# Fitting an antibody to an acidic patch on a Dps-family protein

Acidic side chains give up their water reluctantly, while nonpolar ones favor burial. The mostly helical site considered here, on a DNA-binding ferritin-like protein (Dps family) from Actinomycetes, mixes the two, so a binder must cover greasy surface without stranding charges. All structures and effects on binding below are a model's predictions, not measurements.

Target sequence: MNNLLNRLVGDKKAWKRMEARAAELPADYRTVYSEMKSYMWRFTAGDGMDIVAILRDVLDLFETEAAAGRPVVEVTGTDLAAFCDAWLPEQHDAYRDKLRANLNEVAQKLS

Starting antibody Fv: VH: EVQLLESGGGLVQPGGSLRLSCAASGFTRGQIGMAWVRQAPGKGLEWVSLLYIISGIAYYADSVKGRFTISRDNSKNTLFLQMNRLRVEDTAVYFCVRYNYYSGRWIVLWGRGTLVTVSS VL: DIQMTQSPSTLSASVGDRVTMTCRASQTINKYLAWYQQKPGKAPKLLIYQASTLGSGIPSRFSGSGSGTEFTLTISSLQPDDVATYYCQQYLRGYTFGLGTKVEIK

Folding the sequences together gives this model.
Amino acid sequence: MNNLLNRLVGDKKAWKRMEARAAELPADYRTVYSEMKSYMWRFTAGDGMDIVAILRDVLDLFETEAAAGRPVVEVTGTDLAAFCDAWLPEQHDAYRDKLRANLNEVAQKLS
Amino acid sequence: EVQLLESGGGLVQPGGSLRLSCAASGFTRGQIGMAWVRQAPGKGLEWVSLLYIISGIAYYADSVKGRFTISRDNSKNTLFLQMNRLRVEDTAVYFCVRYNYYSGRWIVLWGRGTLVTVSS
Amino acid sequence: DIQMTQSPSTLSASVGDRVTMTCRASQTINKYLAWYQQKPGKAPKLLIYQASTLGSGIPSRFSGSGSGTEFTLTISSLQPDDVATYYCQQYLRGYTFGLGTKVEIK
Repeated sequence: MNNLLNRLVGDKKAWKRMEARAAELPADYRTVYSEMKSYMWRFTAGDGMDIVAILRDVLDLFETEAAAGRPVVEVTGTDLAAFCDAWLPEQHDAYRDKLRANLNEVAQKLS
Repeated sequence: EVQLLESGGGLVQPGGSLRLSCAASGFTRGQIGMAWVRQAPGKGLEWVSLLYIISGIAYYADSVKGRFTISRDNSKNTLFLQMNRLRVEDTAVYFCVRYNYYSGRWIVLWGRGTLVTVSS
Repeated sequence: DIQMTQSPSTLSASVGDRVTMTCRASQTINKYLAWYQQKPGKAPKLLIYQASTLGSGIPSRFSGSGSGTEFTLTISSLQPDDVATYYCQQYLRGYTFGLGTKVEIK
């Protein structure tokens, strides 16, 4: 979380505006947005990714779909991880696979 | 650069069926939905159907509901429109449309269209 | 479906003129309105979304305004390249288009 805030030092007002927008979403959208933030922060290890820009675009989508009265799962589906992954660049697919492999190596060594 | 290429248009008799395809190439990240929009000769634009790409949920205009089915193949590179029980009023150029959010902007990309003619 | 009424159906103006066209929704669509430009034989191009936000790469002579049920598209100084038919589209419930406004040069 600190790396994103440091990159937003001049944009703390922008981040606060995004959080205020998110707080005005219906409950189902707020829950999904919060979980997307948590999931996507795990992929902030590289400097080449702008998770804040992705979340801004997600907010635009969610505000539009919520105004239309659509349940959030009709937009995202029930596989929320797949929905999140669709926003991430392809290099993050490989990075995610590397993180998974590293965790599994730990488990193998303990067995 | 992303391109949408429609195919499958042609001449068909009333009551017949046709399947349109839309091949997408290029960048697909941030893609939210794909749609079909049609334009009868000399007429305006008419929305036909929308598919949310990840959820797979589809929406249809009242004029085609129950007759048309929007879908995507498992490769997620191709959008389809299955058109059944075609009527003369379904005659139009059918456009494939893609909706993205990218870099703080809503992006709407249109294909070149494919002509469907329904006549005896 | 929400119906969209565009006016005028045809508009003639001189190069350099300020051109305004309107779009009315049968029920409130908030700000969820887009404007498209279409030239003969071509696919439409997005000009404006969210009633007033300029699309990517669109000249600043295009502007949009309105909310609720009444919307306008303005071309501040008509250019020959702006000869086209212009469509509004609501995207709140369904994605209904207006019938279009054809813009011609006198």

Binder residues are marked HC (heavy chain) or LC (light chain), and unmarked residues are the target's. Numbering is sequential along each chain. Each trial mutates the parent, the best design so far.

## HC Y101F/G104I

Should HC Y101F/G104I be avoided? Yes, predicted binding drops sharply.

In the parent's CDR-H3, HC Y101 lies against D57, D60, L61 and W87, while the backbone of HC G104 hydrogen-bonds to D57. The variant cannot be placed reliably. Losing a hydroxyl beside acids could hurt, as could forcing a branched side chain into a glycine position.

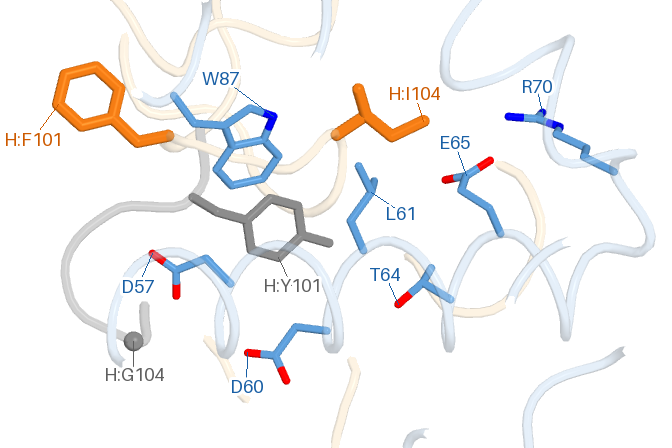
HC Y101F/G104I near target D57, D60, L61 and W87, with old side chains gray, new ones orange and target residues blue. Here and below, any dashes link polar atoms that lie close in one sampled model; the text counts only contacts that most of the models share.

## HC R29F/Y52F

Is HC R29F/Y52F predicted to improve on the parent? No, it is a large step backward.

HC R29, in CDR-H1, only grazes A86 through E90. HC Y52, in CDR-H2, hydrogen-bonds to E65 and R70 and rests against both and V75. Phenylalanine cannot make those side-chain bonds, a plausible cost, but the variant's position is uncertain and either mutation could be responsible.

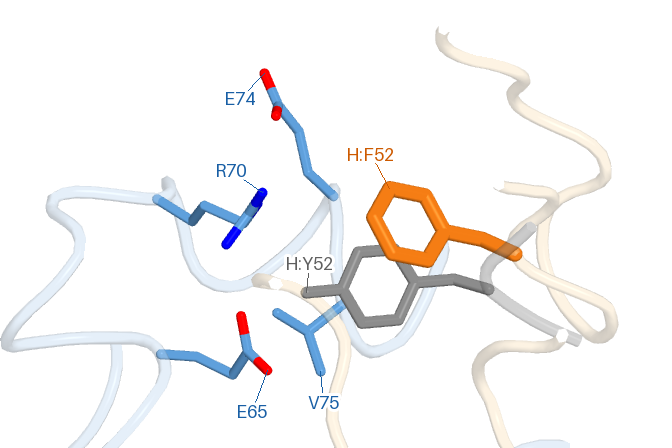
HC Y52F, laid onto the parent's pose, near target E65, R70, E74 and V75.

## HC S55G/Y102K

What does HC S55G/Y102K do to predicted affinity? It reduces it greatly.

HC S55, in CDR-H2, hydrogen-bonds to the E74 backbone, and HC Y102, in CDR-H3, brushes D57. Lysine might seem suited to that acid, yet no dependable pose emerges. Glycine removes the serine hydroxyl and may make its loop too flexible.

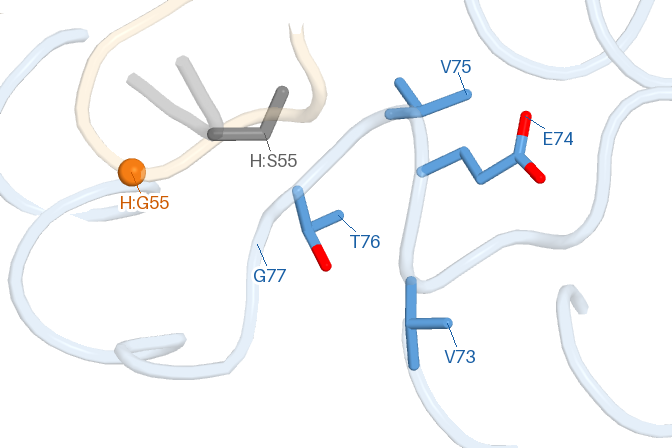
HC S55G beside target V73 through G77.

## HC Y52E/Y101F

Is HC Y52E/Y101F positive, negative or null for predicted affinity? Strongly negative, most likely.

Both tyrosines sit against charged and nonpolar groups in the parent, and the model cannot settle the variant on the target. Glutamate at HC 52 might pair with R70, but it gives up the ring and could repel E65.

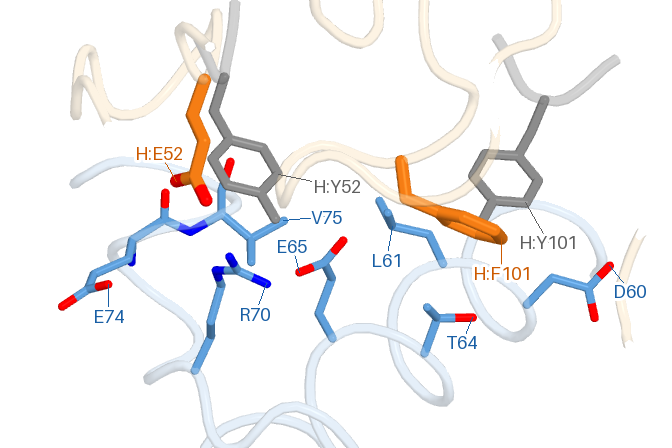
HC Y52E/Y101F, laid onto the parent's pose, near target D60, L61, E65 and R70.

## HC R29S/Y101K

In the model, does HC R29S/Y101K tighten or loosen the complex? It loosens it severely.

No trustworthy arrangement remains. Serine shortens a peripheral side chain at HC 29. Lysine at HC 101 offers charge to D57 and D60 but probably covers L61 and W87 less well than a ring.

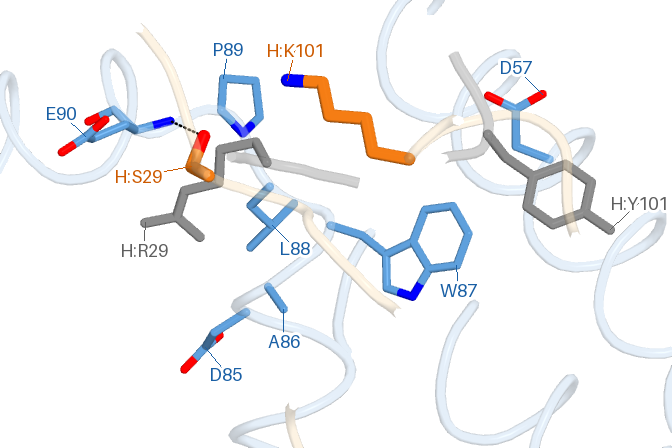
HC R29S/Y101K near target D57, A86, W87 and E90.

## HC I32P/I57V

Does HC I32P/I57V compromise binding? Yes, predicted binding is badly compromised.

HC I32, in CDR-H1, nestles against L61 and W87, whereas proline makes no lasting contact. Valine at HC 57, in CDR-H2, keeps isoleucine's contact with E74. HC Q31 gains F83, but HC Y52 stops packing against R70 and LC Y91 loses T64. The lost hydrophobic cover makes proline the likelier cause.

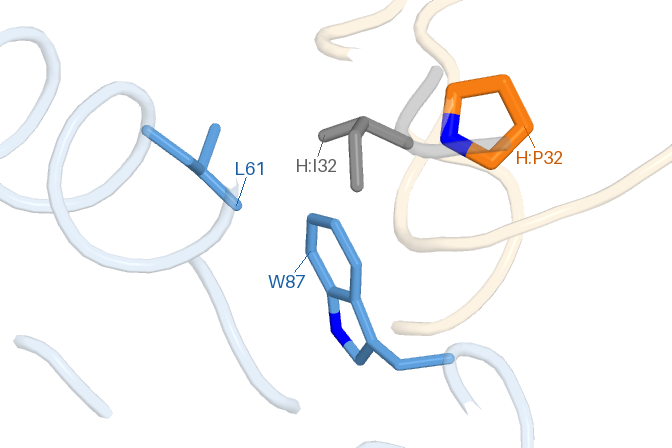
HC I32P beside target L61 and W87.

## HC Y101L/LC Y95F

Should HC Y101L/LC Y95F be avoided? Yes, modelled binding falls steeply.

Leucine keeps HC 101 hydrophobic but has neither ring nor hydroxyl for its partly acidic surroundings. LC Y95, in CDR-L3, skims R70 and also loses its hydroxyl. Without a credible pose, the contacts cannot apportion the loss.

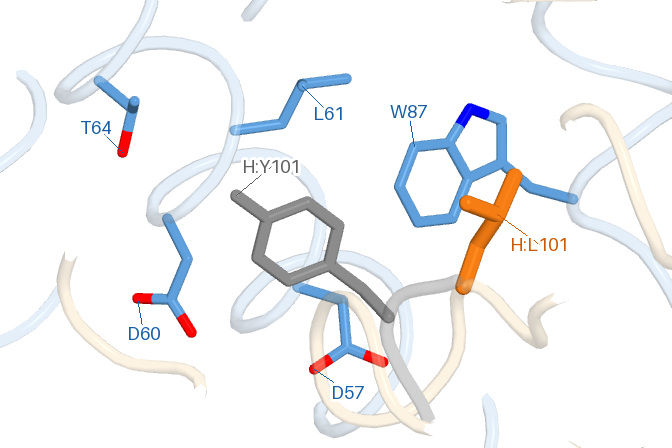
HC Y101L near target D57, D60, L61 and W87.

## HC Y101H/LC Y32N

Is HC Y101H/LC Y32N expected to beat the parent? No, it falls far behind.

LC Y32, in CDR-L1, covers T64 and A67, while HC Y101 covers L61 and W87. Both replacements are smaller and more polar, so reduced burial may explain why the variant finds no convincing position.

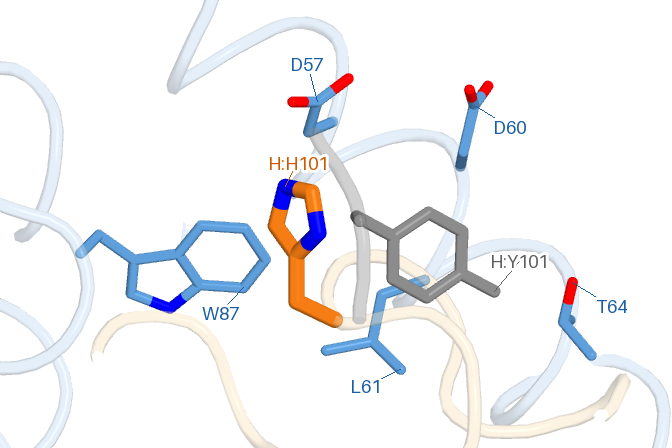
HC Y101H, laid onto the parent's pose, near target D57, D60, L61 and W87.

## HC G33Y/I54G

What does HC G33Y/I54G do to computed affinity? It raises it, and this variant becomes the parent.

HC 33, in CDR-H1, goes from no steady contact to brushing E65. HC 54, in CDR-H2, gives up packing on F83 and only grazes V75, T76 and G77. These contacts do not explain the gain. Tyrosine may support the loops, or removing isoleucine may relieve crowding.

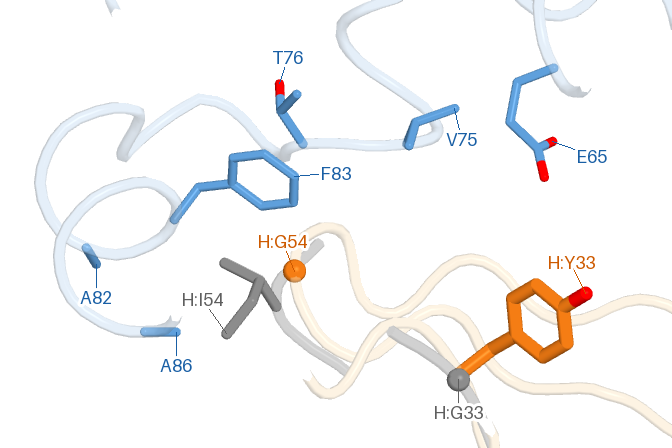
HC G33Y/I54G near target E65, V75, T76 and F83.

## HC S55P/LC L92Y

Does HC S55P/LC L92Y rate as positive, negative or null for affinity? The prediction is strongly negative.

In the parent, HC S55 touches E74 and bonds to its backbone, while LC L92, in CDR-L3, fits against A67 and A68. Proline cannot donate a hydrogen bond, and tyrosine may be too large for the alanine patch. Both are guesses, since the variant's placement is unresolved.

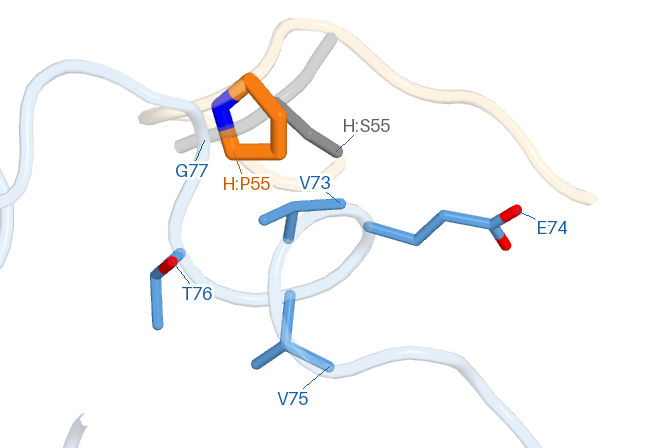
HC S55P beside target V73 through G77.

## HC Y52K/Y101L

Does HC Y52K/Y101L tighten or loosen the modelled complex? It loosens it drastically.

Both interface rings go, and no reliable pose survives. Lysine at HC 52 could attract E65 but would also approach the positive R70. Tyrosine, being neutral, can hydrogen-bond to both.

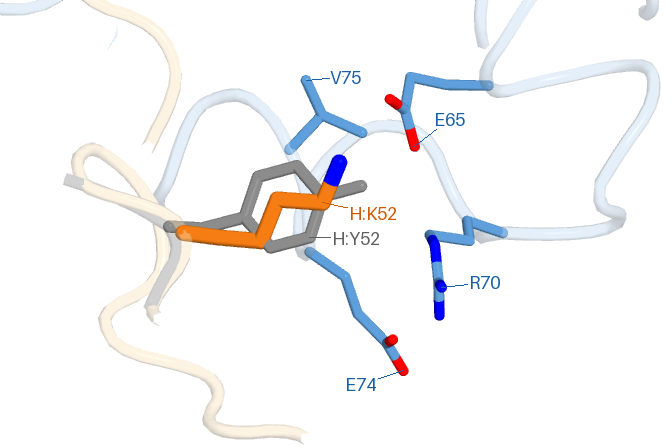
HC Y52K, laid onto the parent's pose, near target E65, R70, E74 and V75.

## HC Y52S/G54K

Is binding compromised by HC Y52S/G54K? Yes, heavily, according to the model.

Serine keeps a hydroxyl at HC 52 but probably lacks the reach to span E65, R70 and V75. Lysine puts a long, charged chain where HC G54 skirts V75 through G77. The variant's pose is too uncertain to check either idea.

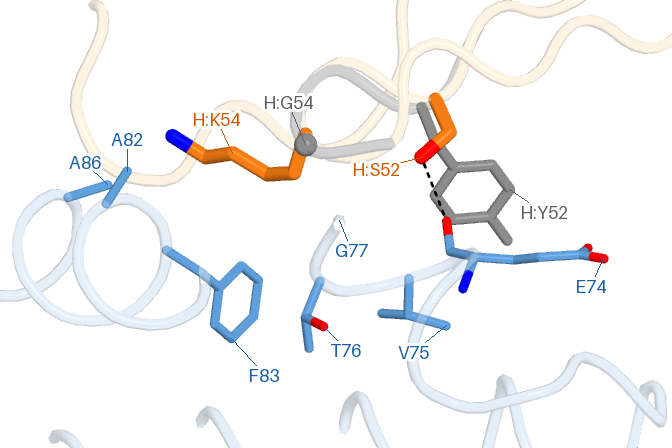
HC Y52S/G54K near target E74, V75, T76 and F83.

## HC G30A/Y52R

Is HC G30A/Y52R a pair to avoid? Yes, predicted binding drops a long way.

Alanine at HC 30, in CDR-H1, keeps the backbone bond to A86 and adds contact with W87, although HC R29 loses W87. HC R52 still touches V75 and forms a salt bridge with E65, which also gains a hydrogen bond from HC Y33.

However, the arginine sits close to R70, and HC Y59 loses both its bond and its packing there. Disruption around R70 plausibly outweighs the new salt bridge.

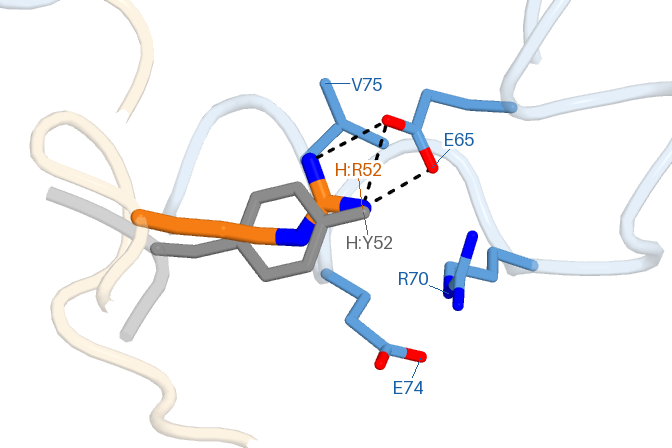
HC Y52R near target E65, R70, E74 and V75.

## HC S103A/R105H

Is HC S103A/R105H a predicted improvement? No, it is a step backward.

Both CDR-H3 residues touch D57 lightly in the parent. HC A103 now bonds to it through the backbone, while HC H105 makes no steady contact. HC Y101 gains a hydrogen bond to D60 but leaves L61 and W87, and HC G30 loses its bond to A86. The new polar contacts apparently do not repay these losses.

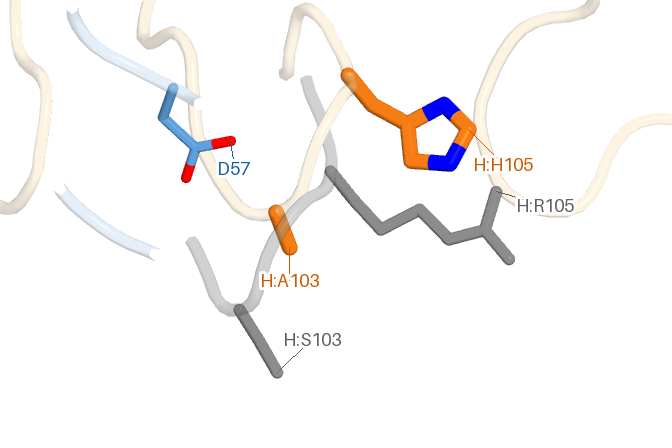
HC S103A/R105H near target D57.

## HC G54A/Y102H

How does HC G54A/Y102H affect predicted affinity? It raises it, and both mutations are carried forward.

Where glycine only grazes the target, HC A54 packs against T76 and F83. A methyl group may fill this space without the bulk of the original isoleucine. HC H102 brushes D57 just as tyrosine does, so the contacts point toward alanine, though no trial isolates it.

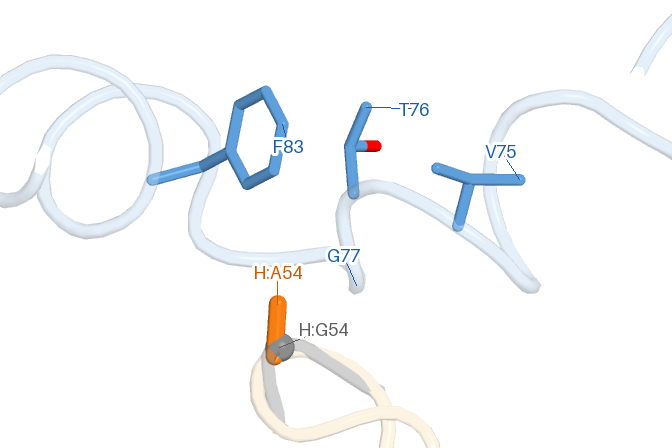
HC G54A near target V75, T76, G77 and F83.

## HC G104A/LC R93K

Is HC G104A/LC R93K positive, negative or null for modelled affinity? Very negative, most likely.

HC 104 loses its backbone bond to D57, and LC 93, in CDR-L3, loses its light touch on A68. HC Y52 gains E74, but HC R29 leaves W87 and L88, and HC G30 releases A86. HC 104 may need a backbone shape that only glycine adopts easily, though lysine could contribute.

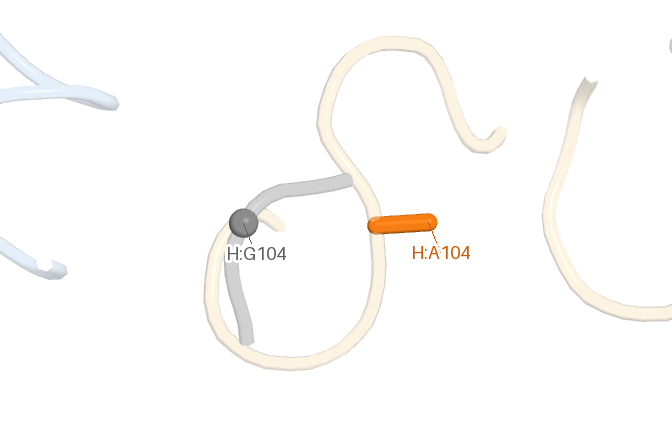
HC G104A, with the old binder laid onto the new pose and no target residue close enough to draw.

## What this target wants

The best design carries HC G33Y/I54A/Y102H. It is predicted to bind far better than the start, with a confidently modelled interface.

Final sequence: VH: EVQLLESGGGLVQPGGSLRLSCAASGFTRGQIYMAWVRQAPGKGLEWVSLLYIASGIAYYADSVKGRFTISRDNSKNTLFLQMNRLRVEDTAVYFCVRYNYHSGRWIVLWGRGTLVTVSS VL: DIQMTQSPSTLSASVGDRVTMTCRASQTINKYLAWYQQKPGKAPKLLIYQASTLGSGIPSRFSGSGSGTEFTLTISSLQPDDVATYYCQQYLRGYTFGLGTKVEIK

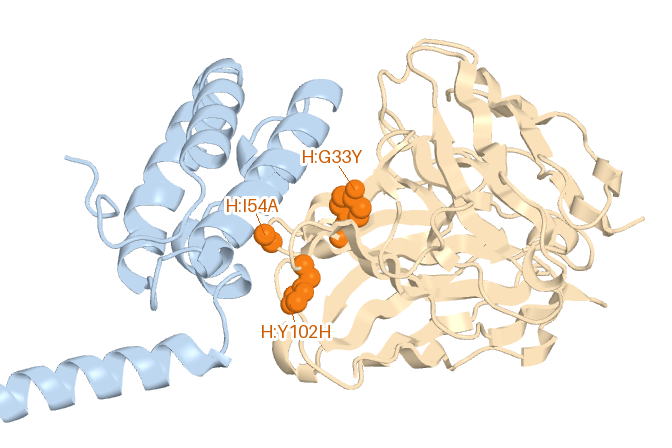
The final complex, with the target pale blue, the binder pale orange and side chains that differ from the start as orange spheres.

Because the mutations come in pairs, preferences at single positions are inferences. The predictions favor tyrosine at HC 52 and HC 59 for the charged cluster of E65, R70 and E74, and at HC 101 for the boundary between D57, D60 and the nonpolar L61 and W87. Isoleucine at HC 32 adds hydrophobic cover there, and a small alanine at HC 54 fits against T76 and F83.

They also favor keeping the hydrogen bonds that involve backbone: HC R29 to L88, HC G30 to A86, HC S55 to E74, and HC S103 and HC G104 to D57. LC Y32, LC Y91 and LC L92 together cover T64, A67 and A68, while LC Y95 bonds to R70.

The predictions argue against replacing HC Y52 or HC Y101, placing proline at HC 32 or HC 55, enlarging HC G104, or adding positive charge beside R70. Acidic as this site is, the modelled complexes favor neutral rings and a close fit over added charge.